Mutations at the interface between a nanobody and a Fido domain protein

A phenylalanine in a surface loop is the landmark of this site on a Fido domain-containing protein from Lactobacillaceae. Two leucines share its loop, and the nearby helices present mostly polar and charged side chains. The binder is a nanobody (VHH). All structures and outcomes here are computed predictions, and none has been checked by experiment.

Target sequence: MIYLTREEYISINQLVLRKANSSVIGVQYPQGLDIVVEQPGQVLFGRVLYPNIWIKAAFIIQKITKKHIFQDGNKRTALLAGLTFLKVDGYRLSFTSDEGESLILSVPDSPDNEEIMLTLAEWLKKHCVNFKD

Starting nanobody: DVQLVESGGGLVQPGGSLRLSCAASGFTVRTTDLGWFRQAPGKEREFIGAILRLDASTFYAVSVKGRFTISRDNSKNTLYLQMNSLRPEDTAVYYCAAEIYDRSLGRNVIYWGQGTLVTVSS

Structure prediction before any mutation:
């Protein structure tokens, strides 16, 4: 399992802001960013807290969005970070621009809880296309 | 030295409530990953739940979810387990635990309390 670093999350946000022609750069919630970096891979008392890649990716997307980790671009950063995490671990998603936009807009309006995270994880898995073979 | 001392166990009727305390010394509760376990006679130690150091997020075993709540009081350096809707199958010795990095071993070490007995009986 390959995890994104703190610097990689910041770089993804900067890329999102550049493409959106935004100058509102920075980490608004540094402790929240540490959570996003550390918790997906955390093992506690011999237990894997986020047991599969889909739940890990859903956690990343949900927490960047709901915790307002960056000053700007949290929604698109969350999506790109989740997709990048999946890609570096060998998974690609396929969805339309409308589906991607619907996802970005639906997470901010939903509760910050495990039920929504598990629903998001199932969505990610359903839209996965492996490019192996 | 790292120490964990549980208290608050006792005899309680089915459907009742009980609050366990875990007084910690030798480390700071706020900056430590903490958990609760239980062990019924003749069974292996069972994970009940945990509270994470970074954001105080809590996780629970399916058998207790919705009935048990983990919290901490950083000013008293104490971990709590609130147990509601108790059942006879909750009868066990309850342990608090801390997972702490040990530099000399190069790995995390789990520290256990001595345990406190909870008996749920009609």
């Amino acid at each position: 399992m390959i995890y994104l670093t703190r610097e990689e999350y910041i770089s993804i946000n900067q890329l999102v802001l550049r493409k959106a022609n935004s100058s509102v750069i920075g980490v608004q919630y540094p402790q929240g960013l540490d959570i996003v970096v550390e918790q997906p891979g955390q093992v506690l008392f011999g237990r894997v807290l986020y047991p599969n890649i889909w739940i890990k990716a859903a956690f990343i997307i949900q927490k960047i969005t709901k915790k307002h980790i960056f000053q700007d671009g949290n929604k698109r950063t969350a999506l790109l970070a989740g997709l990048t995490f999946l890609k570096v671990d060998g998974y690609r998603l396929s969805f339309t621009s409308d589906e991607g936009e619907s996802l970005i807009l639906s997470v901010p309006d939903s509760p910050d809880n495990e039920e929504i995270m598990l629903t998001l994880a199932e969505w990610l898995k359903k839209h996965c296309v492996n490019f192996k073979d | 030295d790292v120490q964990l001392v549980e208290s608050g166990g006792g005899l309680v009727q089915p459907g009742g409530s009980l609050r366990l305390s875990c007084a910690a010394s030798g480390f700071t509760v706020r900056t430590t990953d903490l958990g609760w376990f239980r062990q019924a006679p003749g069974k292996e130690r069972e994970f009940i739940g945990a509270i994470l150091r970074l954001d105080a997020s809590t996780f629970y075993a399916v058998s207790v979810k919705g009935r048990f709540t983990i919290s901490r009081d950083n000013s008293k350096n104490t971990l709590y387990l609130q147990m509601n809707s108790l059942r006879p199958e909750d009868t066990a010795v309850y342990y608090c635990a801390a997972e702490i990095y040990d530099r000399s071993l190069g790995r995390n070490v789990i520290y256990w309390g001595q345990g406190t007995l909870v008996t749920v009986s009609s």

Numbering is sequential along each chain and follows no antibody scheme. Initially, binder Phe37, Ala50, Ala97, Glu99 and Ile110 surround target Phe45, while CDR2 reaches target Gln31, Ile35, Gln39, Leu49 and Tyr50. Each design is made from, and compared with, the working design, meaning the best so far.

Design 1. D33Y replaces a CDR1 aspartate that hydrogen-bonds to target Gln42 and rests against Leu44. Predicted binding stays about where it was. The tyrosine touches both residues and hydrogen-bonds to target Glu38, but CDR2 loses contacts with target Gln39 and Ile35. Gains and losses may cancel, and the mutation is not kept.

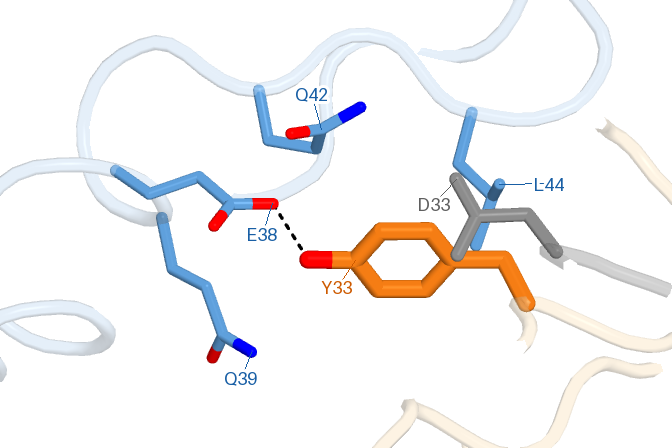
D33Y is shown near target Glu38, Gln39, Gln42 and Leu44, with the old side chain gray, the new one orange and target residues blue. These views use one predicted model apiece and draw its polar contacts as dashes; the discussion ignores those that don't recur across predictions.

Design 2. D33F/L34D changes the same aspartate and its CDR1 neighbor, a leucine that only grazes target Phe45. This pair is predicted to worsen binding greatly, and no reliable bound arrangement emerges. Phenylalanine cannot replace the hydrogen bond, and a charge at the normally inward-facing position 34 may disturb the nanobody's fold. Either could be responsible.

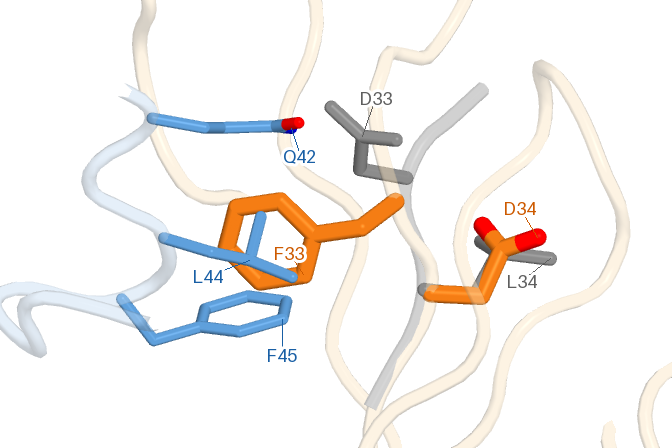
D33F/L34D is laid onto the earlier design's pose, beside target Gln42, Leu44 and Phe45.

Design 3. F59W/I110K alters a CDR2 phenylalanine lying against target Leu49 and Tyr50 and a CDR3 isoleucine touching target Phe45. Incorporating both is expected to leave affinity essentially unaltered. Both new residues keep those partners, probably because tryptophan still offers an aromatic face and lysine has a long nonpolar stem. Neither is carried forward.

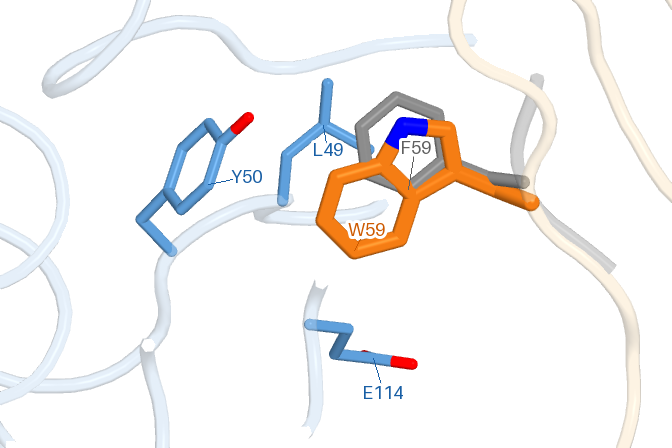
F59W is shown with target Leu49, Tyr50 and Glu114.

Design 4. G35F puts a large ring on a CDR1 glycine at the fringe of contact with target Phe45. Adding it should make binding much weaker, according to the prediction. The nanobody cannot be placed with confidence, which suggests that the glycine leaves room needed by the target's own ring.

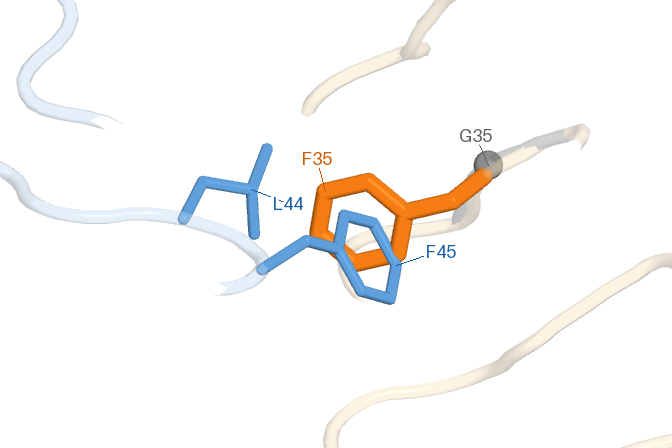
G35F is superimposed on the earlier design's pose, next to target Leu44 and Phe45.

Design 5. A97M/E99H changes two CDR3 residues that touch target Phe45. The glutamate also hydrogen-bonds to that residue's backbone and contacts target Leu44. Modelled binding goes down sharply, with no dependable structure for the complex. Methionine may crowd the ring, or histidine may miss the backbone, but their effects cannot be separated.

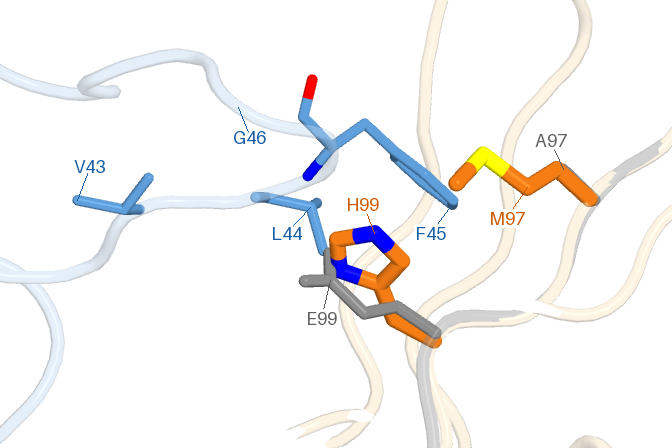
A97M/E99H is laid onto the earlier design's pose, alongside target Val43, Leu44, Phe45 and Gly46.

Design 6. D33Y/A50M again replaces the aspartate facing target Gln42 and Leu44, and lengthens a CDR2 alanine touching target Phe45. The combination improves predicted binding and becomes the working design. Binder Tyr33 hydrogen-bonds to target Glu38 and Gln39, while Met50 spans target Leu44, Phe45 and Leu49. Since D33Y alone makes little difference, the gain appears to depend on methionine, whose flexible, nonpolar chain may fill this hydrophobic patch and help seat the tyrosine.

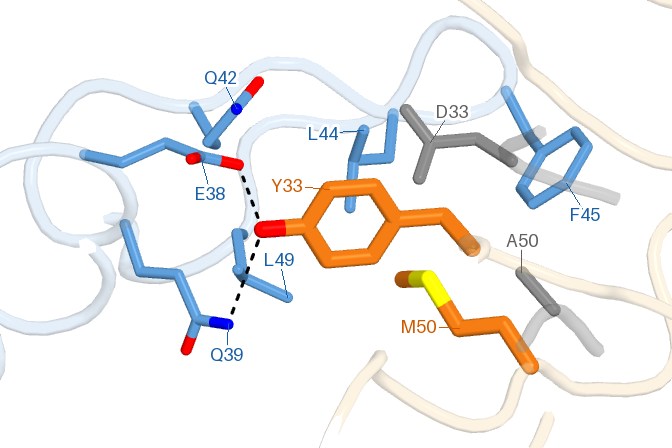
D33Y/A50M is shown among target Glu38, Gln39, Gln42, Leu44, Phe45 and Leu49.

Design 7. Y33T/E99G shortens the tyrosine bonded to target Glu38 and Gln39 and removes the glutamate side chain lying along target Leu44 and Phe45. Incorporating the pair is predicted to reduce affinity severely, and the binding geometry becomes uncertain. Losing reach and hydrogen bonds in two loops at once is a plausible cause.

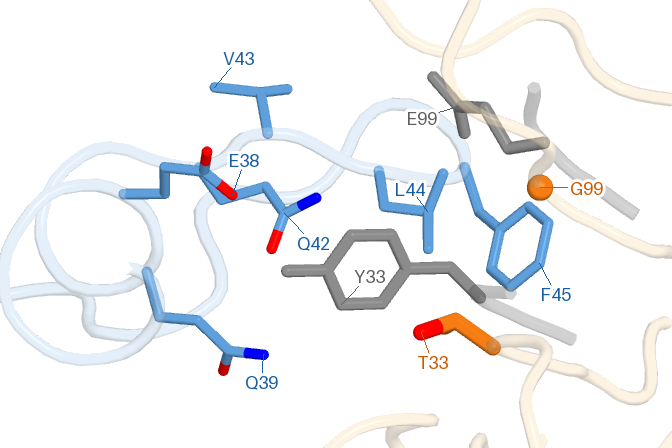
Y33T/E99G is shown with target Glu38, Gln39 and the stretch from Gln42 to Phe45.

Design 8. L54A/A97L trims a CDR2 leucine resting on target Ile35 and enlarges the CDR3 alanine beside target Phe45. With both added, binding is expected to be far weaker. Each position keeps its partner, while binder Tyr33 trades packing against target Glu38 for contact with Phe45. These modest shifts do not explain so large a loss.

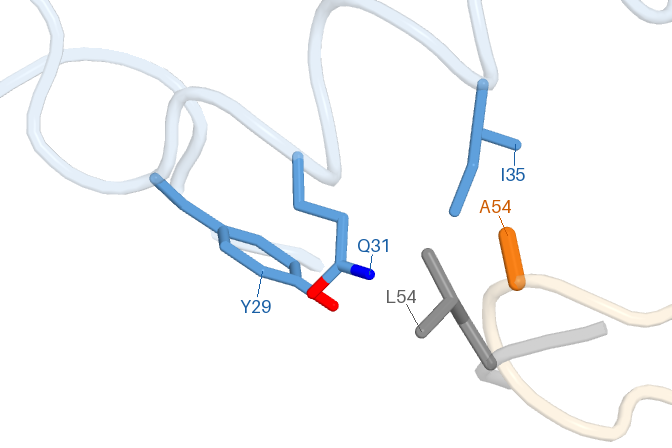
L54A is shown near target Tyr29, Gln31 and Ile35.

Design 9. G35I/L54I places isoleucine at the CDR1 glycine bordering target Phe45 and at the CDR2 leucine touching target Ile35. Computed binding falls steeply, and no well-defined complex results. The resemblance to G35F suggests crowding at binder position 35, although the second mutation may contribute.

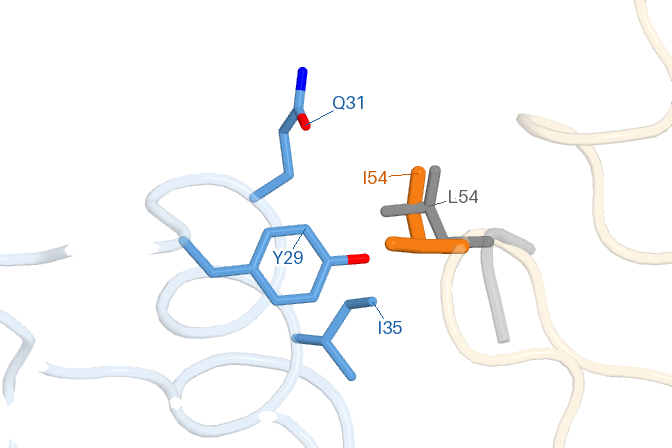
L54I is shown beside target Tyr29, Gln31 and Ile35.

Design 10. Consider E99Q, which neutralizes the CDR3 glutamate that contacts target Leu44 and Phe45 and bonds to the latter's backbone. It is predicted to improve binding and joins the working design. Glutamine keeps those contacts and adds a hydrogen bond to the backbone of target Val43, while binder Arg53 now touches target Ile35. An amide both donates and accepts hydrogen bonds, so it probably matches exposed backbone better than a carboxylate, which only accepts.

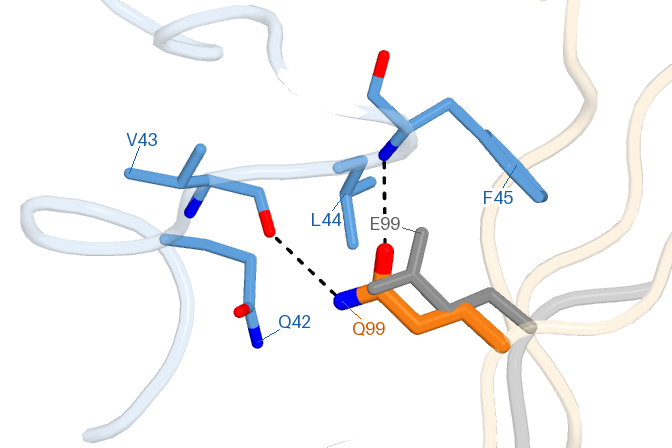
E99Q is shown along target Gln42, Val43, Leu44 and Phe45.

Design 11. L52S exchanges a CDR2 leucine that leans on target Leu49 for a small polar residue. Incorporating it is expected to cut affinity drastically. No convincing bound structure is found, implying that this leucine's nonpolar bulk supports the interface, the shape of CDR2, or both.

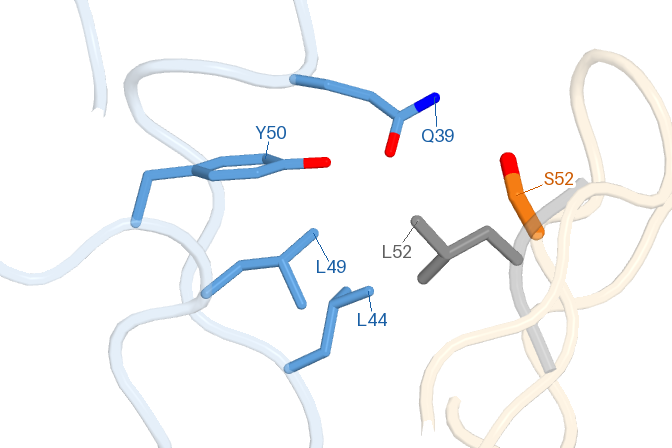
L52S is shown with target Gln39, Leu44, Leu49 and Tyr50.

Design 12. L54I/A97L revisits the leucine on target Ile35 and the alanine on target Phe45. Adding the pair leaves predicted binding much the same, and it is not retained. Both contacts persist, and binder Ile54 also reaches target Gln31. Leucine can thus be accommodated at position 97, which points to lost bulk at position 54 as the likelier problem in design 8, although that design also lacks E99Q.

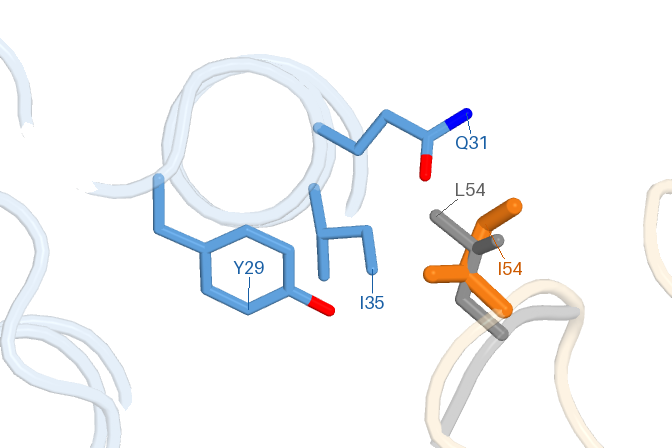
L54I is shown facing target Tyr29, Gln31 and Ile35.

Design 13. Y33H puts a smaller ring in place of the tyrosine that bonds to target Glu38 and Gln39 and touches Leu44. Predicted binding drops by a wide margin. Histidine keeps only the leucine contact, and binder Arg53 leaves target Ile35. Though polar, histidine is probably too short to reach the partners of the tyrosine hydroxyl.

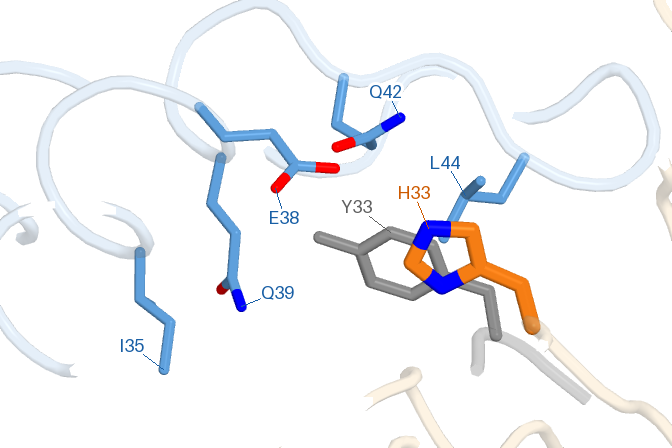
Y33H is shown among target Ile35, Glu38, Gln39, Gln42 and Leu44.

Design 14. Consider S57R, at a CDR2 serine with no lasting contact to the target. It improves modelled binding and enters the working design. The arginine forms a salt bridge with target Asp112, hydrogen-bonds to Tyr50 and Gln62, and lies against Asn113. Its length brings a positive, hydrogen-donating tip to this polar patch, apparently outweighing repulsion from nearby target Lys63.

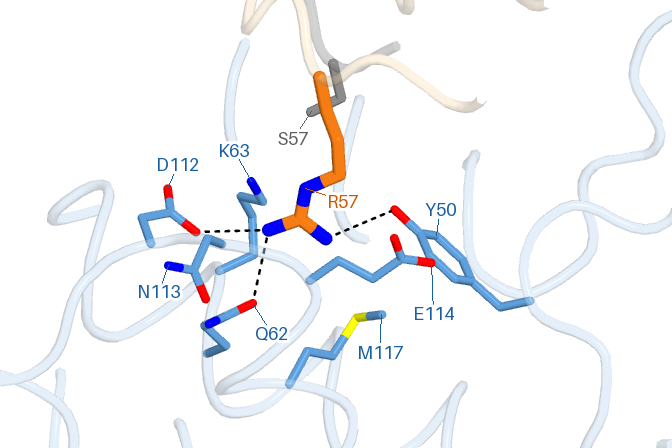
S57R is shown with target Tyr50, Gln62, Lys63, Asp112 and Asn113.

Design 15. Y33F/N108W removes the hydroxyl from the tyrosine bonded to target Glu38 and Gln39, and enlarges a CDR3 asparagine that has no regular target partner. Incorporating both greatly reduces computed affinity. The phenylalanine touches target Glu38, Gln42 and Leu44 without hydrogen bonds, and the tryptophan merely brushes Gln42. Given Y33H, the lost bonds are the likely cause, though tryptophan is not tested alone.

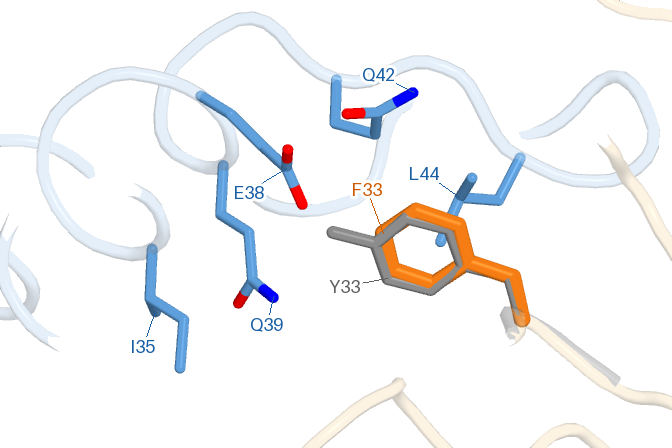
Y33F is shown near target Ile35, Glu38, Gln39, Gln42 and Leu44.

Design 16. R57A truncates the arginine that engages target Tyr50, Gln62, Asp112 and Asn113. This is expected to make binding weaker. Alanine holds none of those contacts, and the salt bridge between binder Asp55 and target Lys63 also disappears, suggesting that the arginine helps organize its neighbors.

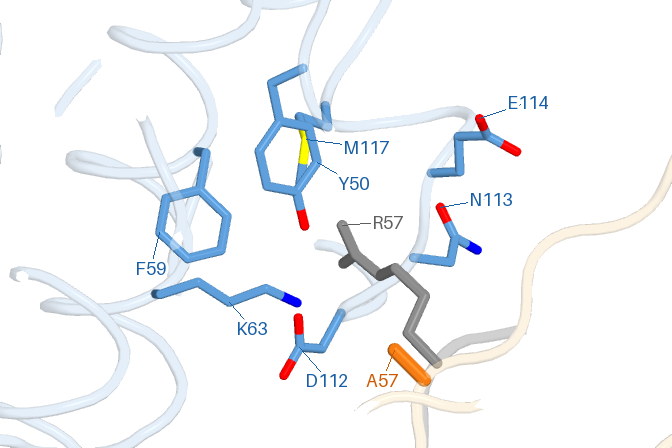
R57A is shown with target Tyr50, Lys63, Asp112, Asn113 and Glu114.

Design 17. D55S removes the charge of the CDR2 aspartate paired with target Lys63. Predicted binding goes down. Serine finds no stable target partner, binder Arg57 loses its bond to target Gln62, and binder Phe59 parts from target Tyr50. The aspartate may both anchor the loop and offset the lysine's charge beside the arginine.

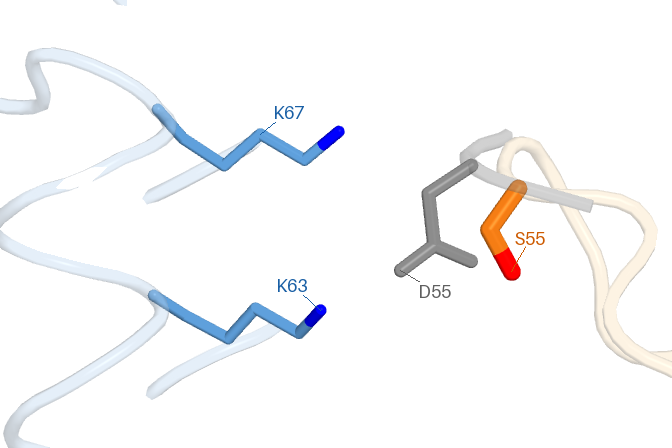
D55S is shown near target Lys63 and Lys67.

The best overall is design 14, which carries D33Y/A50M/S57R/E99Q. It has a confidently modelled interface and is predicted to bind far better than the starting nanobody.

Final sequence: DVQLVESGGGLVQPGGSLRLSCAASGFTVRTTYLGWFRQAPGKEREFIGMILRLDARTFYAVSVKGRFTISRDNSKNTLYLQMNSLRPEDTAVYYCAAQIYDRSLGRNVIYWGQGTLVTVSS

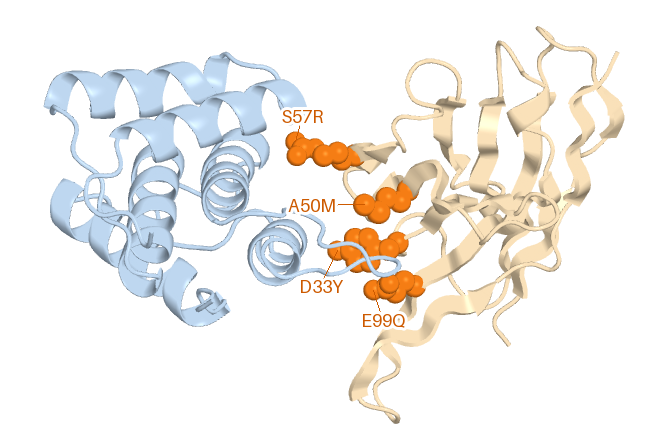
The whole final complex is shown with the target pale blue, the binder pale orange and the side chains that differ from the start as orange spheres.

The predictions favor a nonpolar cradle for the target's Leu44, Phe45 and Leu49, built from binder Phe37, Met50, Leu52, Phe59, Ala97 and Ile110, with Gly35 apparently leaving space. Leucine or isoleucine at binder position 54 covers target Ile35. There is some latitude, since tryptophan at 59, leucine at 97 and lysine at 110 each appear in a paired mutation with little predicted effect.

Around this core, the predictions favor polar side chains that reach specific partners: tyrosine at 33 for target Glu38 and Gln39, glutamine at 99 for the backbone of target Val43 and Phe45, arginine at 57 for the patch around target Asp112, and aspartate at 55 for target Lys63. They disfavor bulk at binder position 35, a small polar residue at 52, replacements at 33 that make no hydrogen bond to the target, and removal of the charged side chain at 55 or 57. Paired mutations also caution, less firmly, against aspartate at 34, alanine at 54, methionine at 97, and glycine or histidine at 99.